How does a small protein grip a largely helical surface where greasy side chains lie among charged and polar ones? Covering the nonpolar parts can pay, but any polar group buried along the way needs a partner to replace the water it loses. Our target is an OmpH family outer membrane protein from Longimicrobium, and the binder is a 65-residue minibinder with three helices. All structures and outcomes here come from computer predictions, and none has been measured at the bench.

Target: MGSVRAAALAVCLVALPAYAQVRPMSTAVPAPSAPGATAGAAARGWYTELQRISVRLQRVHEAALENPALRARRDALMRAIKDGMDEADPELRTIAARAERIPAEVEAARRQGDAQRLRSLDRELAQIQARFINVEQGVLRQESVARQLRAYEELLRRQMIAIEPMTESLLARGTDLRRLIEASVSPAQRE

Starting binder: MSFFIFLLQSDEGNKAYLKFLKDFAEFEEENDDDGDDLPEFFRKLSKNLINRAFDEFVKFYRSDD

Predicted complex (target, then binder):
């Protein structure tokens, strides 16, 4: 459920992972529009603006990572996460090898028109993904890893602000747009 | 979500995210503002983004044996 909400979070998280921990104070003003008119059209407009903001923030993020010291911290953090995952679940290496083979098997099943196998491969991939997510989330809750992540995110945020002074306002607008989009497509909105 | 964080920290991940945004923009042009199809298209695109992010994370995970 909530794949639209997950995708919206993924889009915004791409722009500034560090900022996801510090929720900006939003002054989002709901558009004073007639109810029920063109909800899909309004959401499309918000997605277009969110896309533009995301592209701009991604460029700032890329520029921040031109700093070798920041890249070194990113690499050290990623190694700490990988090592923690290896220790937490020794079977992940075997499961990762299986996950690498699934795309080729999907392609073969597609060429053969084997719909049952396509559904089975989709379920297997989802189960593998859930297992990886659960293990990684456990590793990120370890105090030493969480500390490294927070320190990295703070440094990244400061670098992005130094490059683009509008970074925080762009993030705040992106947060507002995500909320507007979620409200417009949420199944709970029907009732 | 965590492998989305990893994806954002790599060149391959940035390309996948930019392609996701491009695919979404092209969908908007082709569908003439038909809002009824938007939730299904978004779910499909989100699933594609998740699968790509996971593929890139798996490549990273296996790279330092």
């Amino acid at each position: 459920m909530g794949s639209v909400r997950a995708a919206a979070l993924a889009v915004c998280l791409v722009a500034l992972p560090a900022y996801a921990q510090v929720r900006p104070m939003s002054t989002a003003v709901p558009a004073p529009s007639a109810p029920g008119a063109t909800a899909g059209a309004a959401a499309r407009g918000w997605y277009t603006e969110l896309q533009r903001i995301s592209v701009r923030l991604q460029r700032v993020h890329e520029a921040a990572l031109e700093n070798p010291a920041l890249r070194a911290r990113r690499d050290a953090l990623m190694r700490a996460i990988k090592d923690g995952m290896d220790e937490a679940d020794p079977e992940l290496r075997t499961i990762a090898a299986r996950a690498e083979r699934i795309p080729a098997e999907v392609e073969a099943a597609r060429r053969q028109g084997d719909a049952q196998r396509l559904r089975s491969l989709d379920r297997e991939l989802a189960q593998i993904q859930a297992r990886f997510i659960n293990v990684e989330q456990g590793v990120l809750r370890q105090e030493s890893v969480a500390r490294q992540l927070r320190a990295y995110e703070e440094l990244l945020r400061r670098q992005m602000i130094a490059i683009e002074p509008m970074t925080e306002s762009l993030l705040a607008r992106g947060t507002d747009l995500r909320r507007l989009i979620e409200a417009s497509v949420s199944p709970a909105q029907r009732e | 979500m965590s492998f989305f964080i990893f994806l954002l920290q790599s060149d391959e991940g940035n390309k996948a995210y930019l392609k996701f945004l491009k695919d979404f923009a092209e969908f908007e042009e082709e569908n003439d503002d038909d809002g009824d199809d938007l939730p299904e298209f978004f779910r499909k695109l989100s699933k594609n983004l998740i699968n790509r992010a996971f593929d890139e994370f798996v490549k990273f995970y296996r790279s330092d044996d």

Each round makes substitutions in the parent, the best design so far, and is judged against it.

What does F20Y+F54K do? Predicted affinity decreases sharply, and no reliable pose emerges. In the parent, binder F20 has no lasting contact, while F54 lies against target L125, I128, Q129 and F132. Putting a charge into that mostly greasy patch is the likelier cause, though the pair is not separated.

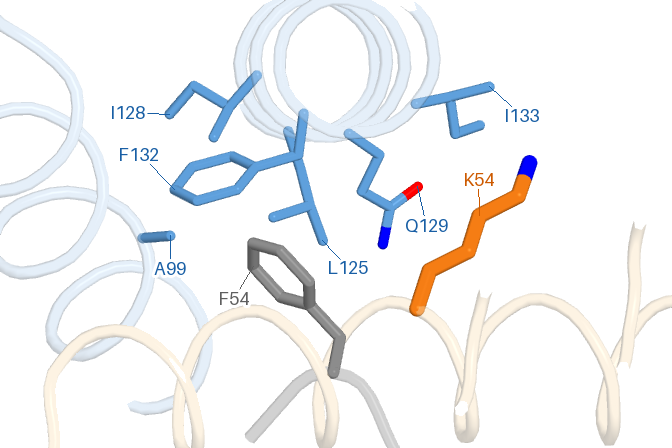
F54K beside target L125, I128, Q129 and F132, with the old side chain gray, the new one orange and target residues blue. Each close-up shows one of several predicted models, with close polar atoms joined by dashes; the text goes by what most predictions agree on, which may be fewer bonds.

How does F3H+V58Y fare? Predicted affinity is about unchanged, so the parent stays. Binder Y58 keeps valine's contacts with target A96 and E100 and adds A99, I128 and F132. However, H3 loses phenylalanine's hold on target I133 and E136, and binder F54 slips off L125 and I128. Gains and losses may cancel.

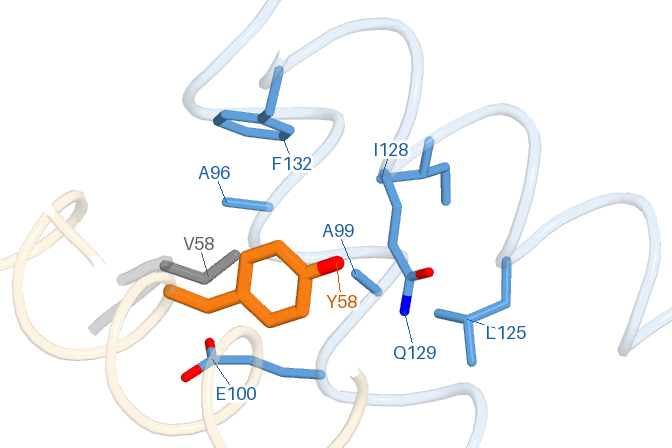
V58Y near target A96, A99, E100, I128 and F132.

What about L8E+N51Y? This variant is less likely to bind, by the model, and cannot be placed with confidence. Binder L8 rests on target P17 in the parent, and N51 hydrogen-bonds to target Q129. A carboxylate suits a proline ring poorly, and tyrosine may be too long to keep that bond; either could be responsible.

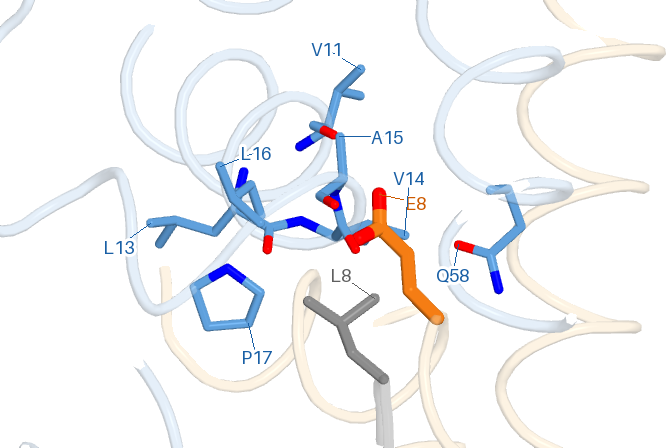
L8E, laid onto the parent's pose, near target V14, L16 and P17.

Now take F4Y+R43S+F54M+K59E: what happens? It is expected to be a much weaker binder, with no dependable pose. Binder R43 and K59 only graze the target in the parent, whereas F4 touches target A10 and F54 covers its patch. Methionine is nonpolar but may not replace a flat ring, although the other substitutions could share the blame.

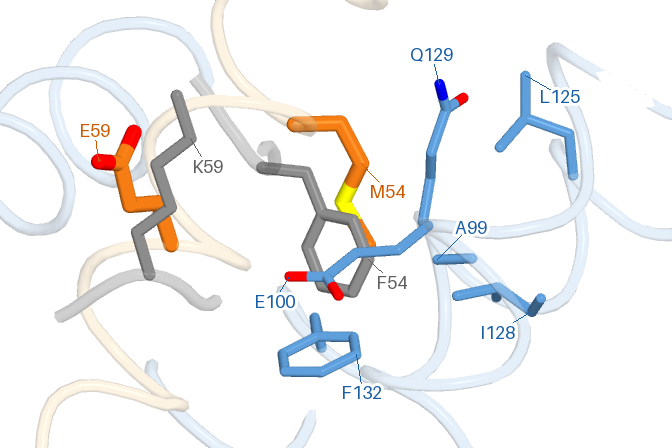
F54M and K59E, with target E100, L125, I128 and F132.

And F42Y+I50Y+F54I+F57I? Predicted affinity again falls steeply, leaving the pose uncertain. Binder F42 and I50 are marginal in the parent, but F54 and F57 both meet target F132, and F57 also reaches M85 and E136. Shorter, branched isoleucines plausibly leave that surface poorly covered.

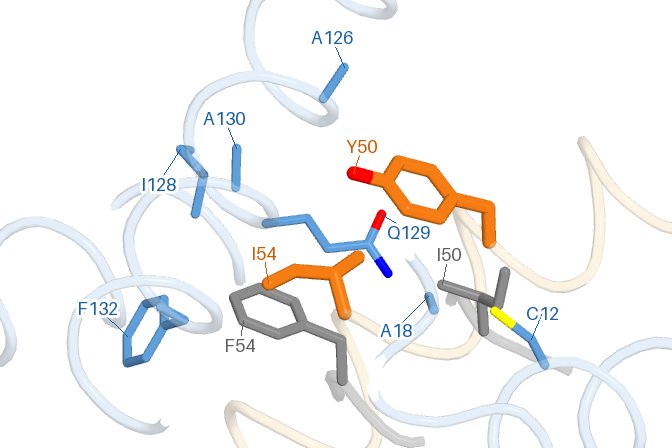
F54I and I50Y, with target I128, Q129 and F132.

Where does L8T+F20N+E28A+F42D leave us? It is about as likely to bind as the parent, by the model, and is not kept. In a shifted pose, binder position 8 trades target P17 for L16, A28 adds Y47 to the existing R44 contact, and D42 meets V185. N20, like F20, makes no lasting contact. This tolerance strengthens the suspicion that F54K drives the first round's loss.

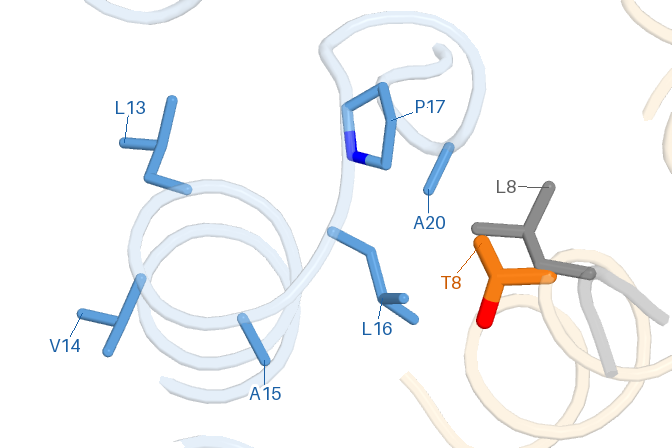
L8T near target L16 and P17.

What does V58M do alone? Predicted affinity holds about level, and valine stays. Binder M58 keeps target A96 but exchanges E100 for F132. As with tyrosine, a larger side chain seems to fit here without bringing a net benefit.

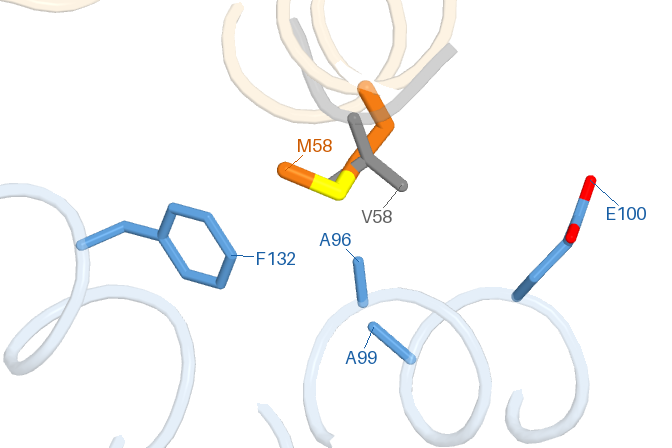
V58M among target A96, A99, E100 and F132.

What follows from F24M+E28I? The variant is expected to be a stronger binder and becomes the parent. Binder M24 retains phenylalanine's contact with target Y47. Where E28 touches only target R44, I28 meets A43, R44 and Y47, and the shifted pose also brings binder L18 to target S54 and F42 to V185. Isoleucine may suit the tyrosine ring and the arginine's hydrocarbon stem better than glutamate or the small alanine tried earlier, but neither substitution is tested alone.

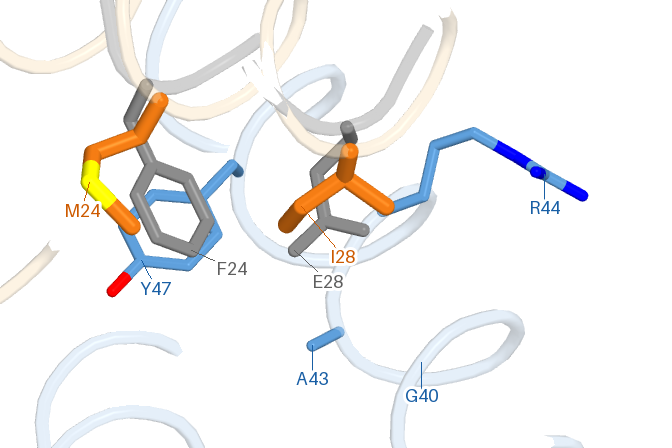
E28I and F24M with target G40, A43, R44 and Y47, the old binder laid onto the new pose.

Does K47R change anything? Predicted affinity is essentially the same, so lysine remains. Either side chain forms a salt bridge with target D122, suggesting that the two positive groups are interchangeable here.

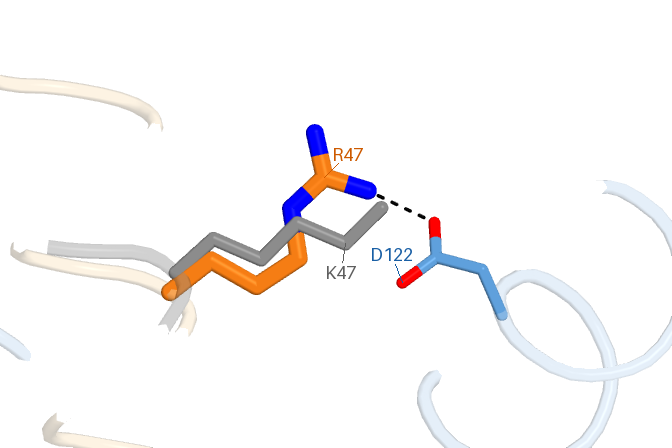
K47R beside target D122.

How about L21N+Y61N? The variant is far less likely to bind, by the model. Binder L21 sits against target Y47, L50 and Q51, which N21 abandons for V55. Binder Y61 nestles among target K82, L92, R93, A96 and F132 and hydrogen-bonds to D86, whereas N61 only skims that pocket. Asparagine is probably too small and polar for one or both places.

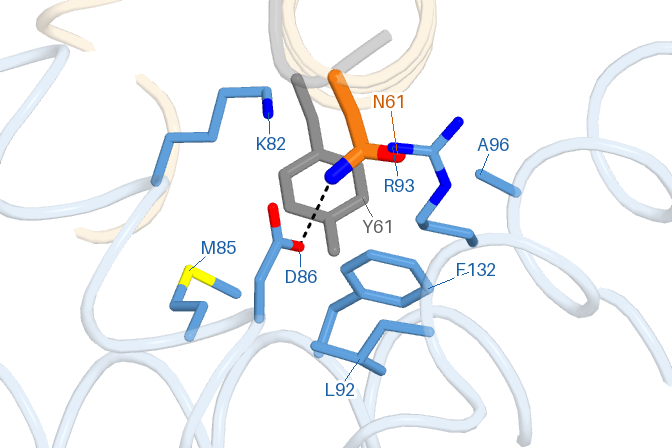
Y61N among target K82, D86, L92, R93, A96 and F132.

What comes of F3L+F60P? Predicted affinity decreases. Binder F3 has no lasting contact in this parent, and L3 finds target C12. Binder P60 keeps target K82 but loses the M78 contact that phenylalanine makes. Proline also lacks the backbone NH that a helix uses, so it may disturb the segment carrying Y61.

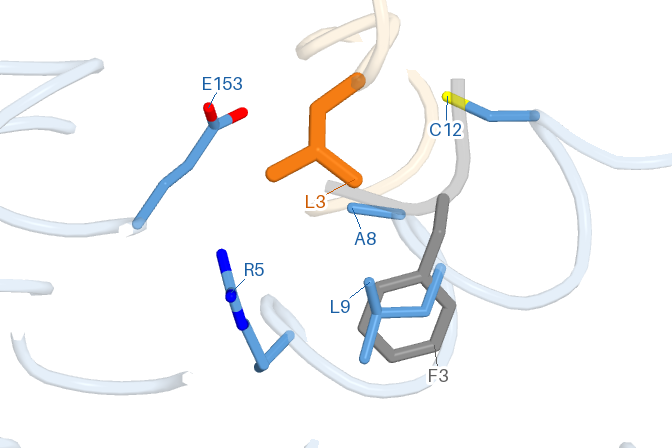
F3L near target A8, L9 and C12, the old binder laid onto the new pose.

What would you expect from K22V+Y61W? Predicted affinity hardly moves, and the parent stands. Binder position 22 goes from brushing target Q51 to no lasting contact. W61 still lies against target K82, D86, L92 and A96, though it gives up R93, F132 and the hydrogen bond to D86. Set beside asparagine, this suggests that aromatic bulk matters more than that bond.

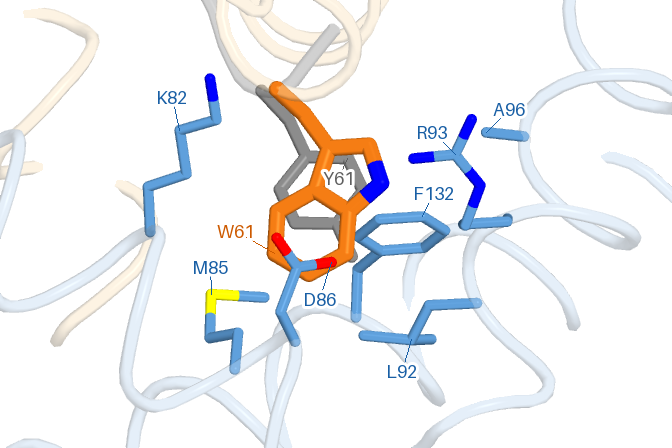
Y61W among target K82, D86, L92, R93, A96 and F132.

What does A25I do? Predicted affinity increases, and this becomes the parent. Binder A25 scarcely reaches the target, but I25 settles against its Y47, T48 and Q51, while binder F42 gains target I181 as the pose adjusts. The credit belongs to this lone substitution, which presumably fills a gap beside the tyrosine ring.

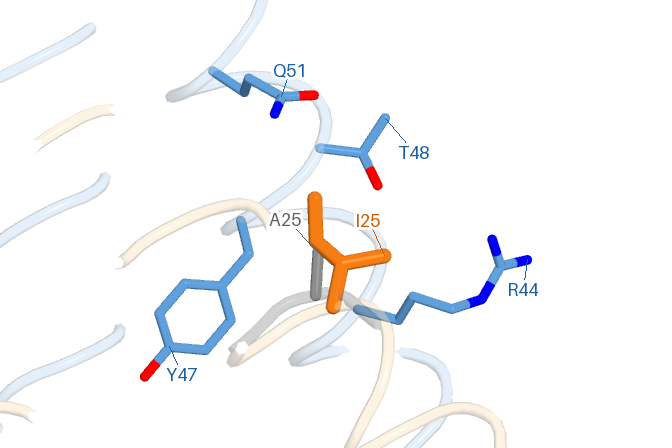
A25I with target R44, Y47, T48 and Q51.

How does I5V+N14H+I50L+F54N compare? It is expected to be a weaker binder. Binder positions 5 and 50 make little or no contact before or after, and H14 stays against target Q58. N54, however, keeps only target Q129, surrendering A99, L125, I128 and F132. Uncovering that nonpolar patch is the most plausible cost.

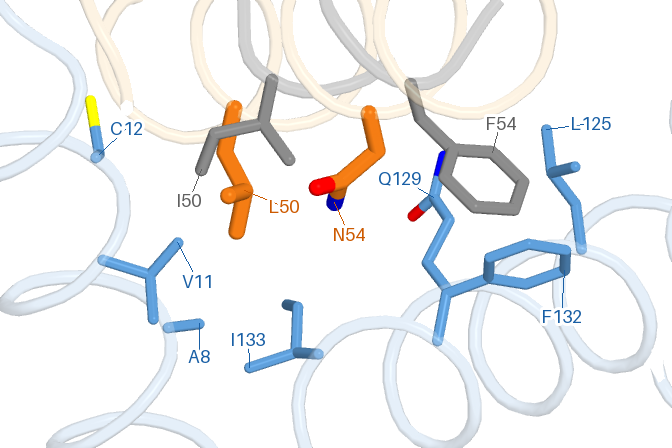
F54N and I50L, with target V11, L125, Q129 and F132.

What about S2G+I5F+L8K+Q9E? This design is more likely to bind, by the model, and takes over as parent. Binder I5 has no lasting contact, but F5 lodges among target R74, L77, M78, I81 and Y152, with a backbone hydrogen bond to E136. K8 replaces leucine's glancing contacts with a salt bridge to target E153. E9 keeps glutamine's hydrogen bond to target Y152, adds one to H61 and lies against R74, while position 2 remains peripheral. A buried ring flanked by matched charges could explain the gain, but the pose shifts and no substitution is isolated.

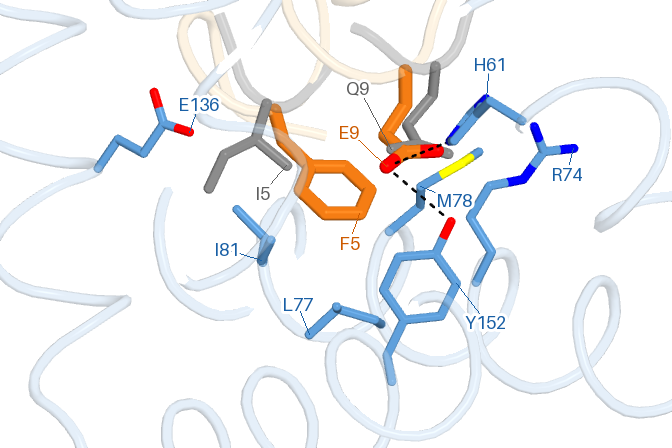
I5F and Q9E with target H61, R74, L77, M78, I81, E136 and Y152.

And what does F4L+L21S+I50M+F57Y do? Predicted affinity decreases greatly, so the parent stays. Binder L4 keeps target I133 and E136 but loses L16 and Q137. S21 holds only target Q51, letting go of Y47 and L50, and binder K8 loses its salt bridge. M50 moves from target L13 to A7 and Q129, while Y57 still meets F132. The smaller side chains at 4 and 21 are reasonable suspects.

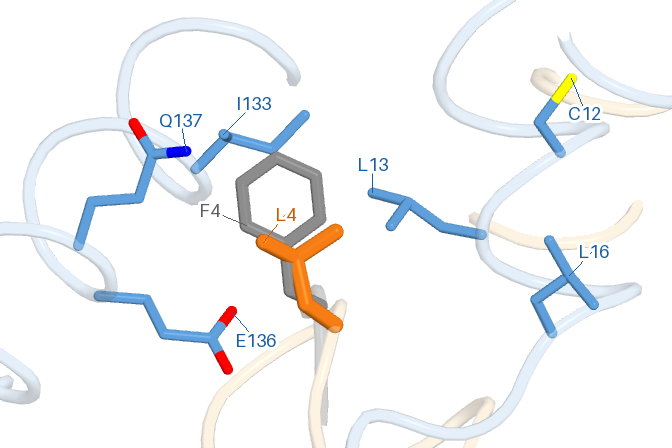
F4L near target L13, L16, I133, E136 and Q137.

The best design therefore carries S2G+I5F+L8K+Q9E+F24M+A25I+E28I, and is expected to be a much stronger binder than the start, with a confidently modelled interface.

Its sequence: MGFFFFLKESDEGNKAYLKFLKDMIEFIEENDDDGDDLPEFFRKLSKNLINRAFDEFVKFYRSDD

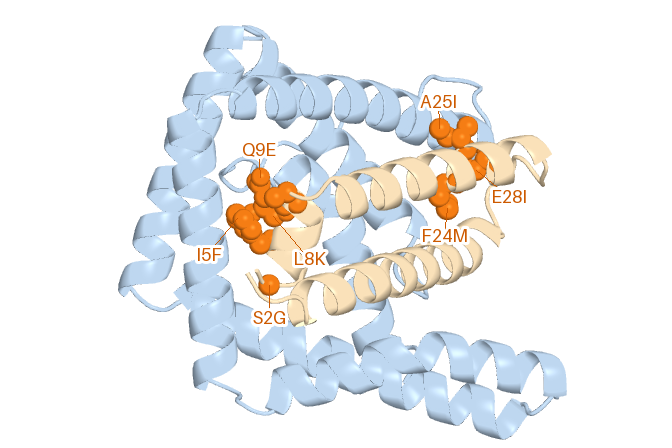
The final complex, with the target pale blue, the binder pale orange and side chains that differ from the start as orange spheres.

So what does this target want? On the binder's third helix, the predictions favor phenylalanine at 54, against target L125, I128 and F132, and a large aromatic at 61, in the pocket by K82 and L92. On the second, they favor nonpolar side chains at 21, 24, 25 and 28 around target Y47, with the cleanest evidence for isoleucine at 25. On the first, they favor phenylalanines at 4 and 5, with K8 facing target E153 and E9 near H61, R74 and Y152, though these are only tested in combination. Binder position 47 takes either lysine or arginine opposite target D122, and 58 tolerates larger side chains without gain.

The predictions argue against replacing F54, shrinking L21 or Y61 to a small polar residue, and putting proline at 60. Each warning rests on rounds with several substitutions, so the blame remains an inference.